# Interface edits in a minibinder against a Bacteroides thiol-disulfide oxidoreductase

The target was a thiol-disulfide oxidoreductase from Bacteroides.

Target sequence: SNAKVTVGKSAPYFSLPNEKGEKLSRSAERFRNRYLLLNFWASWCDPQPEANAELKRLNKEYKKNKNFAMLGISLDIDREAWETAIKKDTLSWDQVCDFTGLSSETAKQYAILTLPTNILLSPTGKILARDIQGEALTGKLKELLKTE

Starting binder sequence: MSKEKNPRKQIAILLLTYVKEREKKGDKEKVKVRLLFRDKKGKRKQFEIEIGDSEETREKIEKFEKED

In silico complex, binder last:
């Protein structure tokens, strides 16, 4: 295993372009001091409506919660495939992709060996969970964000 | 299914592109990846591959792509 990216460690830095070409990092205003769900994905990944429906539900549920944000980090190498998947599946939270596929420095630094993969970060940038989905993810967010 | 891009082909392109980049950099580190997708029939599948020797890896990718 890679000790640098285990639960409890500081998450690696990233700076990746969104659809407009704007570079987004964890220091961006919309992510700063928030729990941040990183969704590593690609357009060919399991396109099940249930998986995307879960992320859409979380996005809708926590959209106005100032302590939570979501970011999709795509490992696509084809811009058209990426943009088409975002529109088709209505992935309306922040999305970034630098089109480097498995050669992505961010994917290497986060030790992304399975796609898709979720990683949950604390407001201070520590890794709280890796490979978290379904009821485990929903339950953890309810616990972390229940003060609202 | 026929109206969507073939996920095996997209995965093959992703992996072959990665193998090519590794060759250019002389990267010899063995890496195991697991990719979850749906086949043309809508069934959940996974492809697990150890990326190492370029020729051996390309053969595995080609076989995976042709399984459709």
């Amino acid at each position: 295993s890679n000790a640098k990216v285990t639960v409890g460690k500081s998450a690696p830095y990233f700076s990746l372009p969104n659809e407009k070409g704007e570079k987004l990092s964890r220091s961006a205003e919309r992510f700063r001091n928030r729990y941040l769900l990183l969704n590593f994905w690609a357009s060919w990944c399991d396109p099940q409506p249930e998986a995307n429906a879960e992320l859409k539900r979380l996005n809708k549920e926590y959209k106005k919660n100032k302590n939570f944000a979501m970011l999709g980090i795509s490992l696509d190498i084809d811009r058209e495939a990426w943009e088409t998947a975002i529109k088709k599946d209505t992935l309306s939270w922040d999305q970034v992709c630098d089109f480097t596929g498995l050669s992505s420095e961010t994917a290497k630094q986060y030790a992304i060996l399975t796609l898709p993969t979720n990683i949950l970060l604390s407001p201070t940038g520590k890794i709280l969970a890796r490979d978290i989905q379904g009821e485990a993810l929903t339950g953890k967010l309810k616990e972390l964000l229940k003060t609202e | 299914m026929s109206k969507e891009k073939n996920p095996r082909k997209q995965i093959a392109i992703l992996l072959l592109t990665y193998v090519k980049e590794r060759e250019k950099k002389g990267d010899k580190e063995k890496v195991k990846v697991r990719l979850l997708f749906r086949d043309k029939k809508g069934k959940r599948k996974q492809f697990e591959i150890e990326i190492g020797d370029s020729e051996e890896t390309r053969e595995k990718i080609e076989k995976f792509e042709k399984e459709d």

All structures and binding effects reported here were predicted by computation, and none was measured in the laboratory.

## The first strand and the target backbone

Owing to glutamine in place of Thr17, serine in place of Arg34, tyrosine in place of Leu35 and asparagine in place of Arg38 in the binder, the predicted complex weakened greatly. In the starting design, which served as the template, helix residue Thr17 met target Ile77. On the strand, Arg34 formed backbone hydrogen bonds with target Leu113 and Leu115, Leu35 lay against target Trp44 and Leu115, and Arg38 made a salt bridge with target Asp46. The mutant could not be placed reliably, and no single edit could be blamed.

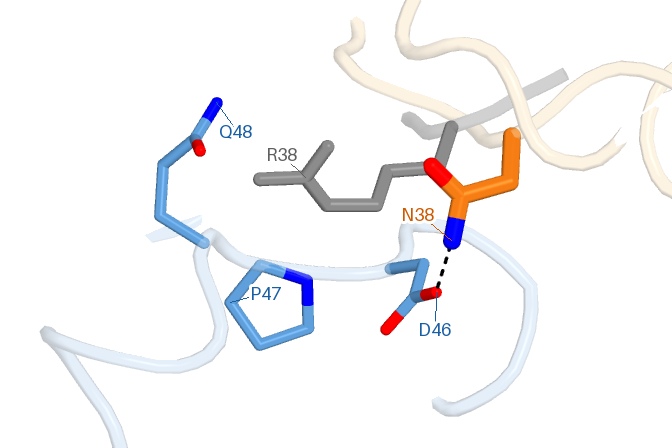
Asparagine in place of binder Arg38 near target Asp46, Pro47 and Gln48, with the old side chain gray, the new one orange and target residues blue. These views use one predicted model apiece and draw its polar contacts as dashes; the text follows the consensus of the predictions, so the two can differ.

Taken on its own, valine in place of Leu35 appeared to disfavor predicted binding strongly. No dependable bound arrangement emerged. Valine is shorter and branches nearer the backbone, so it may have fitted poorly where leucine reached target Trp44 and Leu115.

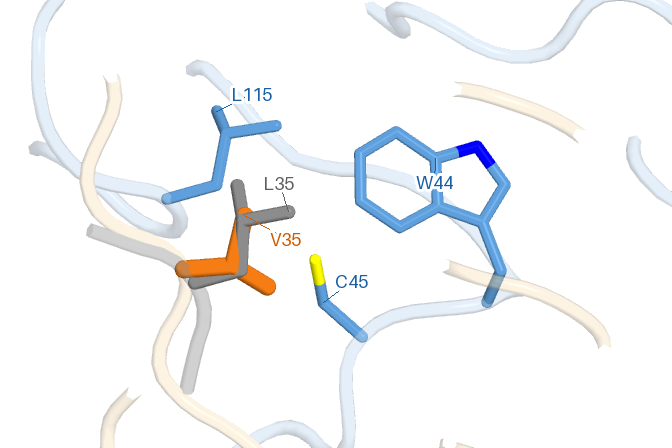
Valine in place of binder Leu35, with target Trp44, Cys45 and Leu115.

Glutamine in place of Lys32, applied to the template, yielded a binder predicted to be looser. Both side chains only grazed target Leu113 from the strand, so the contacts did not explain the decline.

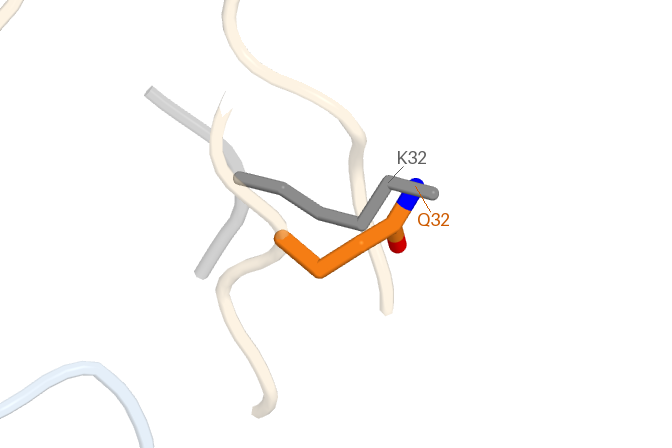
Glutamine in place of binder Lys32, with no target residue near enough to draw.

Owing to leucine in place of Arg34 and lysine in place of Arg38, the modelled complex weakened sharply. The arginines had rested against target Thr114 and Asp46, respectively, whereas the mutant's position was uncertain. Keeping a positive charge at position 38 was insufficient in this pair.

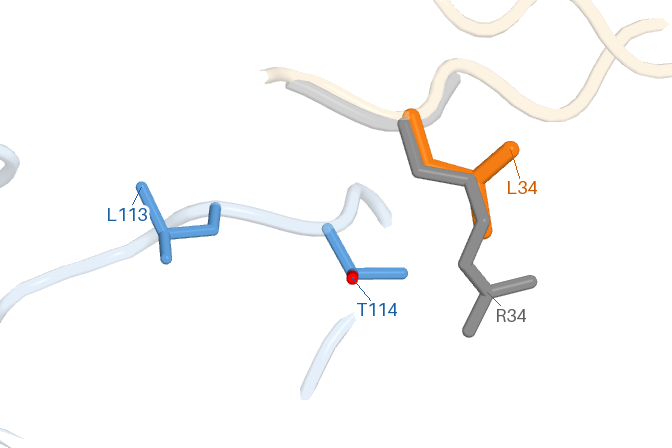
Leucine in place of binder Arg34, beside target Leu113 and Thr114.

## The helix and strand around target Trp44

On its own, lysine in place of Gln10 appeared highly unfavorable to computed binding. Glutamine had leaned on target Trp44 from the helix, while lysine formed a salt bridge with target Asp46. The binder moved, separating its Ile11 from target Trp44 and its Leu14 from target Gly101 and Leu102. New charge pairs, including binder Glu29 with target Lys108, apparently could not replace that packing.

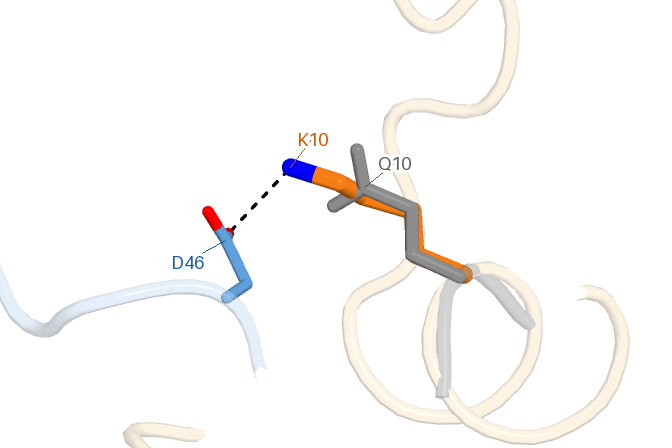
Lysine in place of binder Gln10 near target Asp46, with the old binder superimposed on the new pose.

Serine in place of Thr17 and isoleucine in place of Leu35 yielded a much looser predicted binder. Ser17 lost target Ile77, and Ile35 kept target Trp44 but lost Leu115. Binder Ile11 and Leu14 also gave up contacts. As with valine, branching near the backbone may have suited position 35 poorly, although the serine could have contributed.

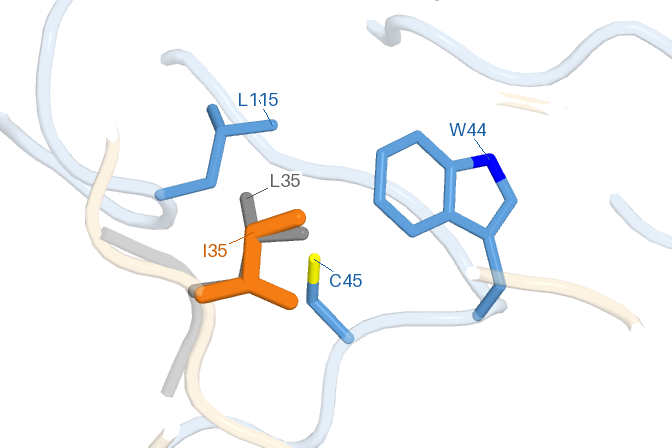
Isoleucine in place of binder Leu35, with target Trp44, Cys45 and Leu115.

Taken alone, leucine in place of Pro7 appeared to disfavor modelled binding heavily. Proline had only brushed target Trp44, yet the mutant had no reliable placement. Its rigid ring may have mattered for shaping the start of the helix.

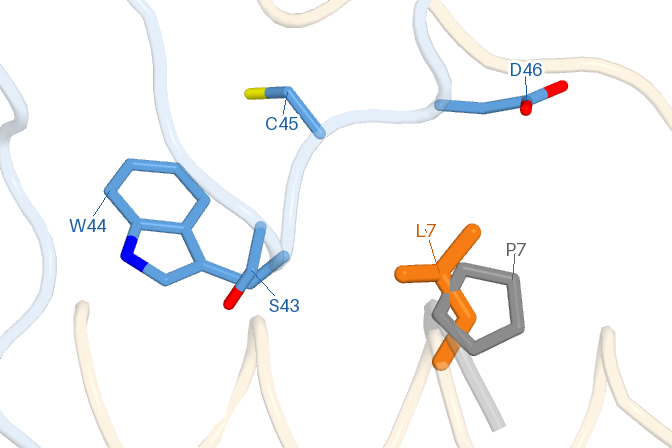
Leucine in place of binder Pro7, near target Ser43 through Asp46.

Glycine in place of Tyr18 yielded a binder expected to be far looser. The tyrosine had covered target Leu102 and Ser103, and without it the docking was unresolved. Glycine both removes a side chain and tends to destabilize helices, and either effect could have been responsible.

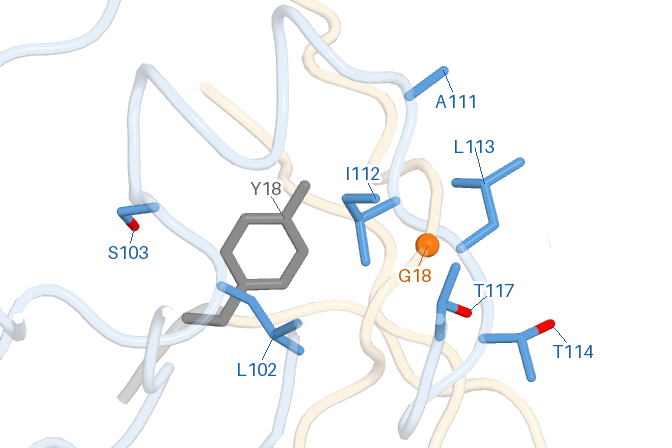
Glycine in place of binder Tyr18, overlaid on the earlier pose near target Leu102, Ser103 and Leu113.

Owing to asparagine in place of Glu4 and threonine in place of Leu36, the computed complex weakened greatly. Loop position 4 had no lasting target contact before or after. Thr36 retained the backbone hydrogen bond to target Asp46 but lost the one to target Leu115, along with contact with target Pro116. Disturbed strand pairing was therefore the likelier cause.

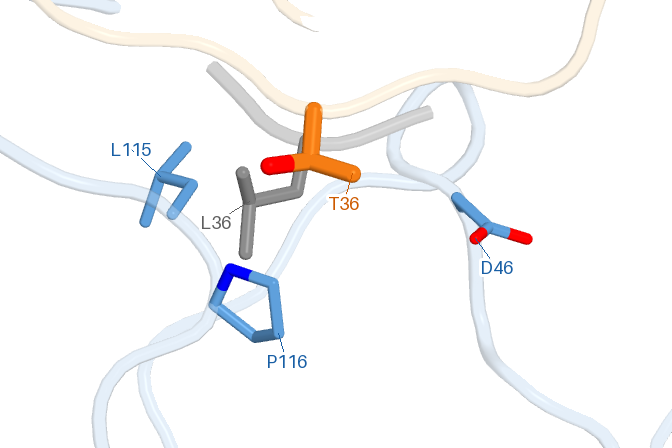
Threonine in place of binder Leu36, with target Asp46, Leu115 and Pro116.

## The hydrophobic surface from target Trp44 to Ile77

Taken together, methionine in place of Leu14 and glutamate in place of Thr17 appeared to favor predicted binding, and this mutant became the template. Met14 kept target Trp44 and Leu102 but not Gly101, and Glu17 only skimmed target Ile77. Meanwhile, binder Ile13 gained target Ile77 and binder Val33 gained target Leu113. Flexible methionine may have let nearby residues settle, but neither edit was tested alone.

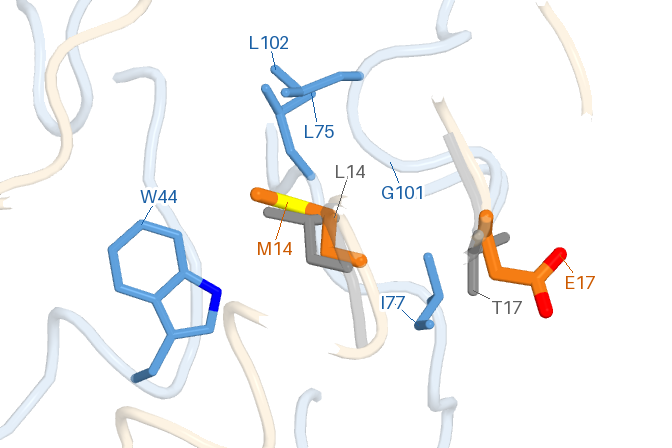
Methionine in place of binder Leu14 and glutamate in place of Thr17, with target Trp44, Ile77 and Leu102.

Phenylalanine in place of Lys25 and proline in place of Leu35, applied to this template, yielded a far looser binder in the prediction. Removing helix residue Lys25 eliminated a like charge near target Lys108, but no credible complex emerged. Proline lacks a backbone amide hydrogen and probably distorted the strand where leucine had met target Trp44 and Leu115.

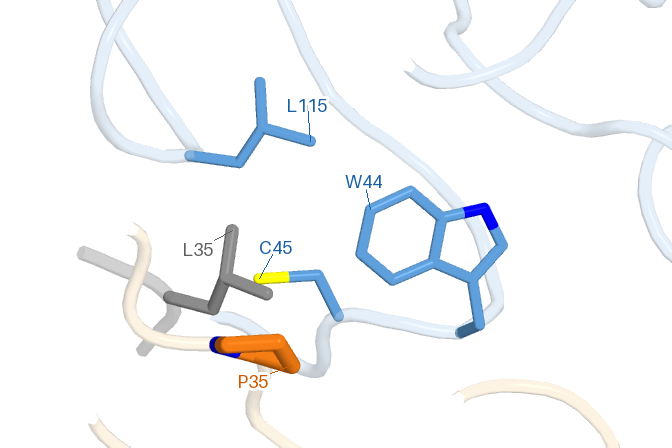
Proline in place of binder Leu35, with target Trp44, Cys45 and Leu115.

Owing to tyrosine in place of Gln10 and glutamate in place of Ile13, the modelled complex weakened markedly. Tyr10 still met target Trp44, but Glu13 lost target Ile77 and binder Phe37 lost target Trp44. These nonpolar losses may have outweighed new contacts, which included binder Met14 with target Ile77 and a salt bridge from binder Arg38 to target Asp46.

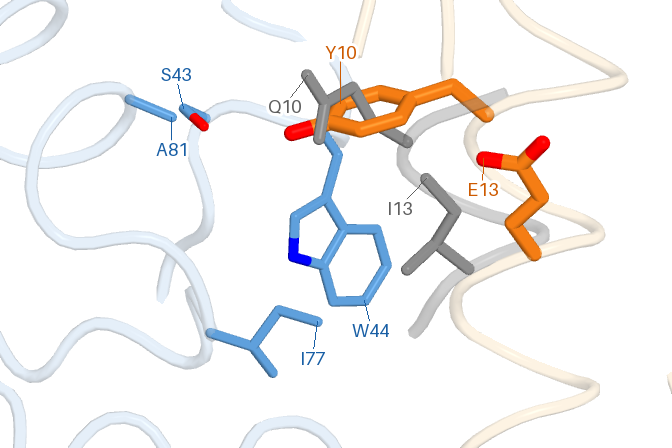
Tyrosine in place of binder Gln10 and glutamate in place of Ile13, with target Trp44, Ile77 and Ala81.

As a group, threonine in place of Lys5 and tyrosines in place of Ile11, Glu21 and Phe37 appeared to disfavor computed binding strongly. Loop residue Lys5 had been peripheral, Glu21 had met target Ser103, and Ile11 and Phe37 had both contacted target Trp44. Two tyrosines might have crowded that ring, but the mutant's placement was too uncertain to tell.

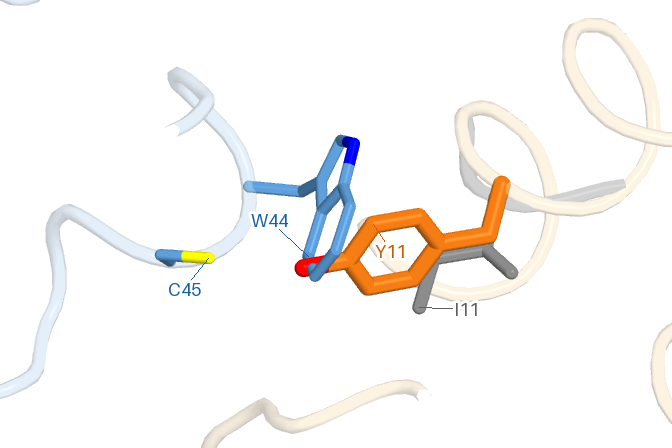
Tyrosine in place of binder Ile11, overlaid on the earlier pose beside target Trp44 and Cys45.

Leucine in place of Glu17 yielded a tighter predicted binder and was carried forward. Leucine sat against target Ile77, which glutamate had scarcely reached, suggesting that this nonpolar patch preferred a nonpolar partner. Binder Met14 also gained target Ile77, binder Val33 gained target Leu102, and binder Leu36 regained its backbone bond to target Asp46. Binder Tyr18 and Arg38 lost some contacts.

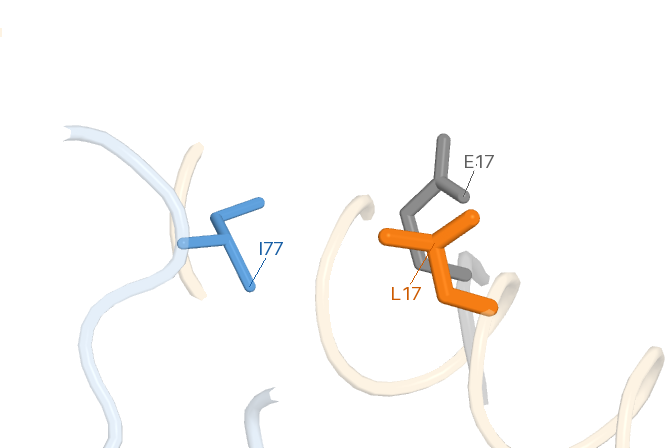
Leucine in place of binder Glu17, beside target Ile77.

Owing to alanine in place of Leu17 and valine in place of Glu21, the predicted complex weakened greatly. Ala17 no longer reached target Ile77, and Val21 made only marginal contact with target Ser103. The binder repositioned, and its Ile11 and Ile13 left target Trp44 and Ile77, respectively. The shorter side chains plausibly left the helix less well supported.

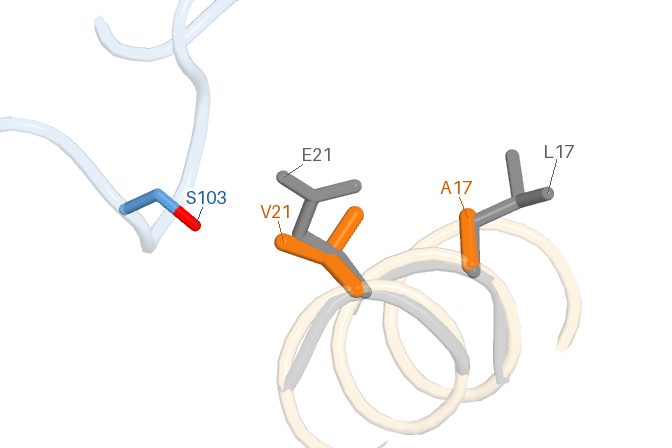
Valine in place of binder Glu21 and alanine in place of Leu17 near target Ser103, with the old binder superimposed on the new pose.

Taken as a pair, phenylalanine in place of Leu17 and arginine in place of Phe37 appeared to disfavor modelled binding. Phe17 exchanged target Ile77 for a faint contact with target Ser103, and Arg37 lost target Trp44. The binder moved, gaining strand contacts with target Leu113 while losing helix contacts. Either the rigid ring at 17 or the charge at 37 may have been at fault.

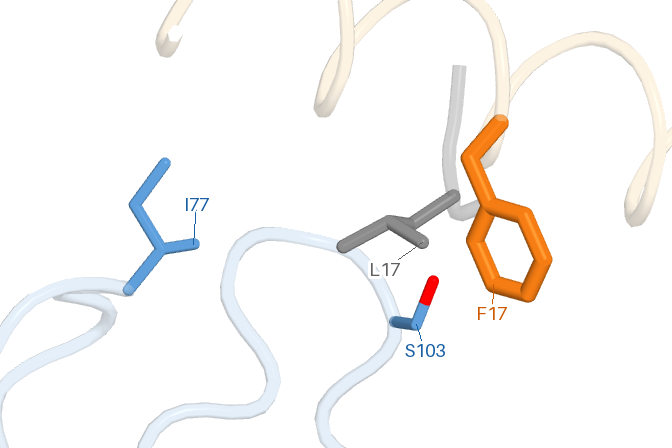
Phenylalanine in place of binder Leu17, with target Ile77 and Ser103.

## The helix face and the strand edge

Leucine in place of Pro7 and tyrosine in place of Ile11 yielded a binder computed to be much looser. Both original residues had faced target Trp44, and the mutant found no well-defined position. Each edit had appeared in an earlier unfavorable mutant, and the leucine had been damaging alone, so the tyrosine's share remained unknown.

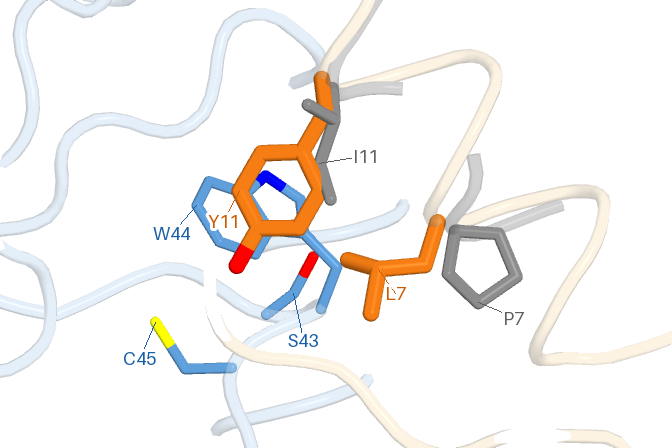
Tyrosine in place of binder Ile11 and leucine in place of Pro7, overlaid on the earlier pose near target Ser43, Trp44 and Cys45.

Owing to histidine in place of Gln10 and serine in place of Arg34, the modelled complex weakened sharply. Ser34 preserved the backbone bonds to target Leu113 and Leu115 and the contact with target Thr114. His10, however, hardly reached target Trp44, and the displaced binder lost its Ile11 and Ile13 contacts. This pointed toward the helix edit without isolating it.

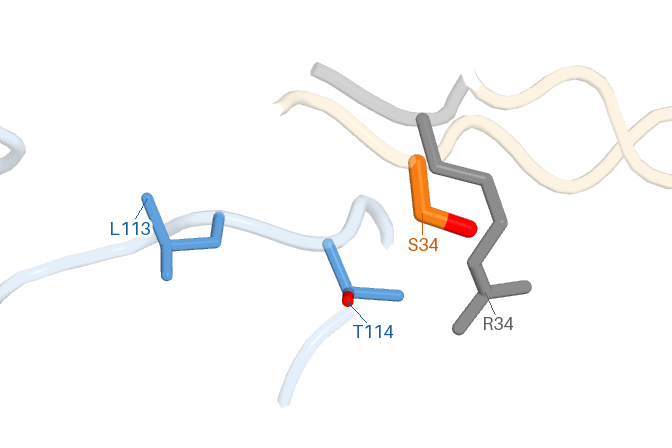
Serine in place of binder Arg34, beside target Leu113 and Thr114.

Taken together, alanine in place of Ile13, methionine in place of Leu17, aspartate in place of Glu21 and asparagine in place of Leu36 appeared to favor predicted binding, and all were kept. Ala13 largely withdrew from target Ile77, while Met17 held that residue and extended to target Thr100. Asp21 retained contact with target Ser103, adding a hydrogen bond to it and a salt bridge with target Lys108. Asn36 lost target Pro116 but, unlike threonine, kept both backbone bonds, and it added a hydrogen bond to the backbone of target Leu115. Binder Tyr18 regained target Ser103, and binder Lys5 lost a salt bridge with target Asp78. The new polar bonds plausibly helped, although no edit could be credited separately.

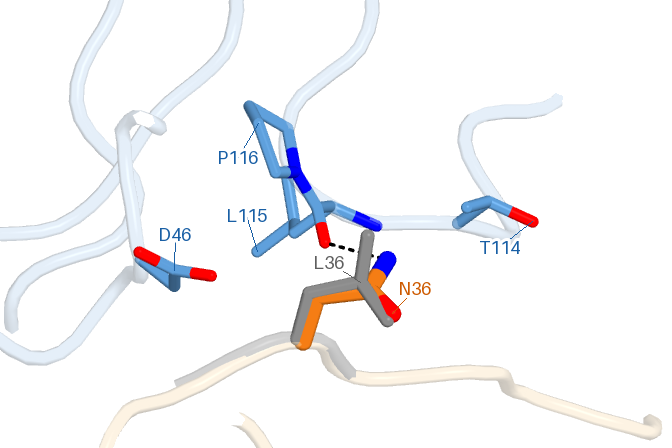
Asparagine in place of binder Leu36, with target Asp46, Thr114, Leu115 and Pro116.

## The whole interface

This last mutant was the best overall and was predicted to bind far better than the starting design. It differed from the start in carrying Ala13, Met14, Met17, Asp21 and Asn36.

Final binder sequence: MSKEKNPRKQIAAMLLMYVKDREKKGDKEKVKVRLNFRDKKGKRKQFEIEIGDSEETREKIEKFEKED

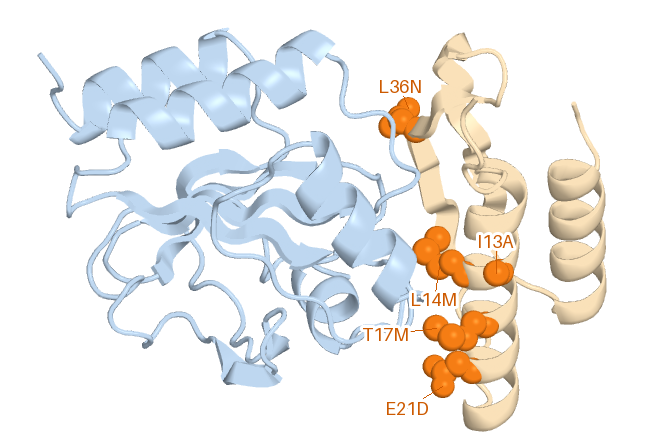
The final complex, with the target pale blue, the binder pale orange and side chains that differ from the start as orange spheres.

The predictions favored a binder that surrounded target Trp44 with its own Gln10, Ile11, Met14, Leu35 and Phe37, while positions 34 and 36 paired with the backbone of target Leu113, Leu115 and Asp46. Target Ile77 was best served by a flexible nonpolar side chain at binder position 17, either leucine or methionine. The best design also kept its aromatic Tyr18 against target Leu102 and Ser103, and matched charges by setting its Asp21 against target Lys108 and its Arg38 and Arg44 against target Asp46.

Among single binder edits, the predictions disfavored leucine at 7, lysine at 10, glycine at 18, glutamine at 32 and valine at 35. Every mutant that replaced Leu35 fared far worse, and added salt bridges did not rescue mutants that lost packing around target Trp44.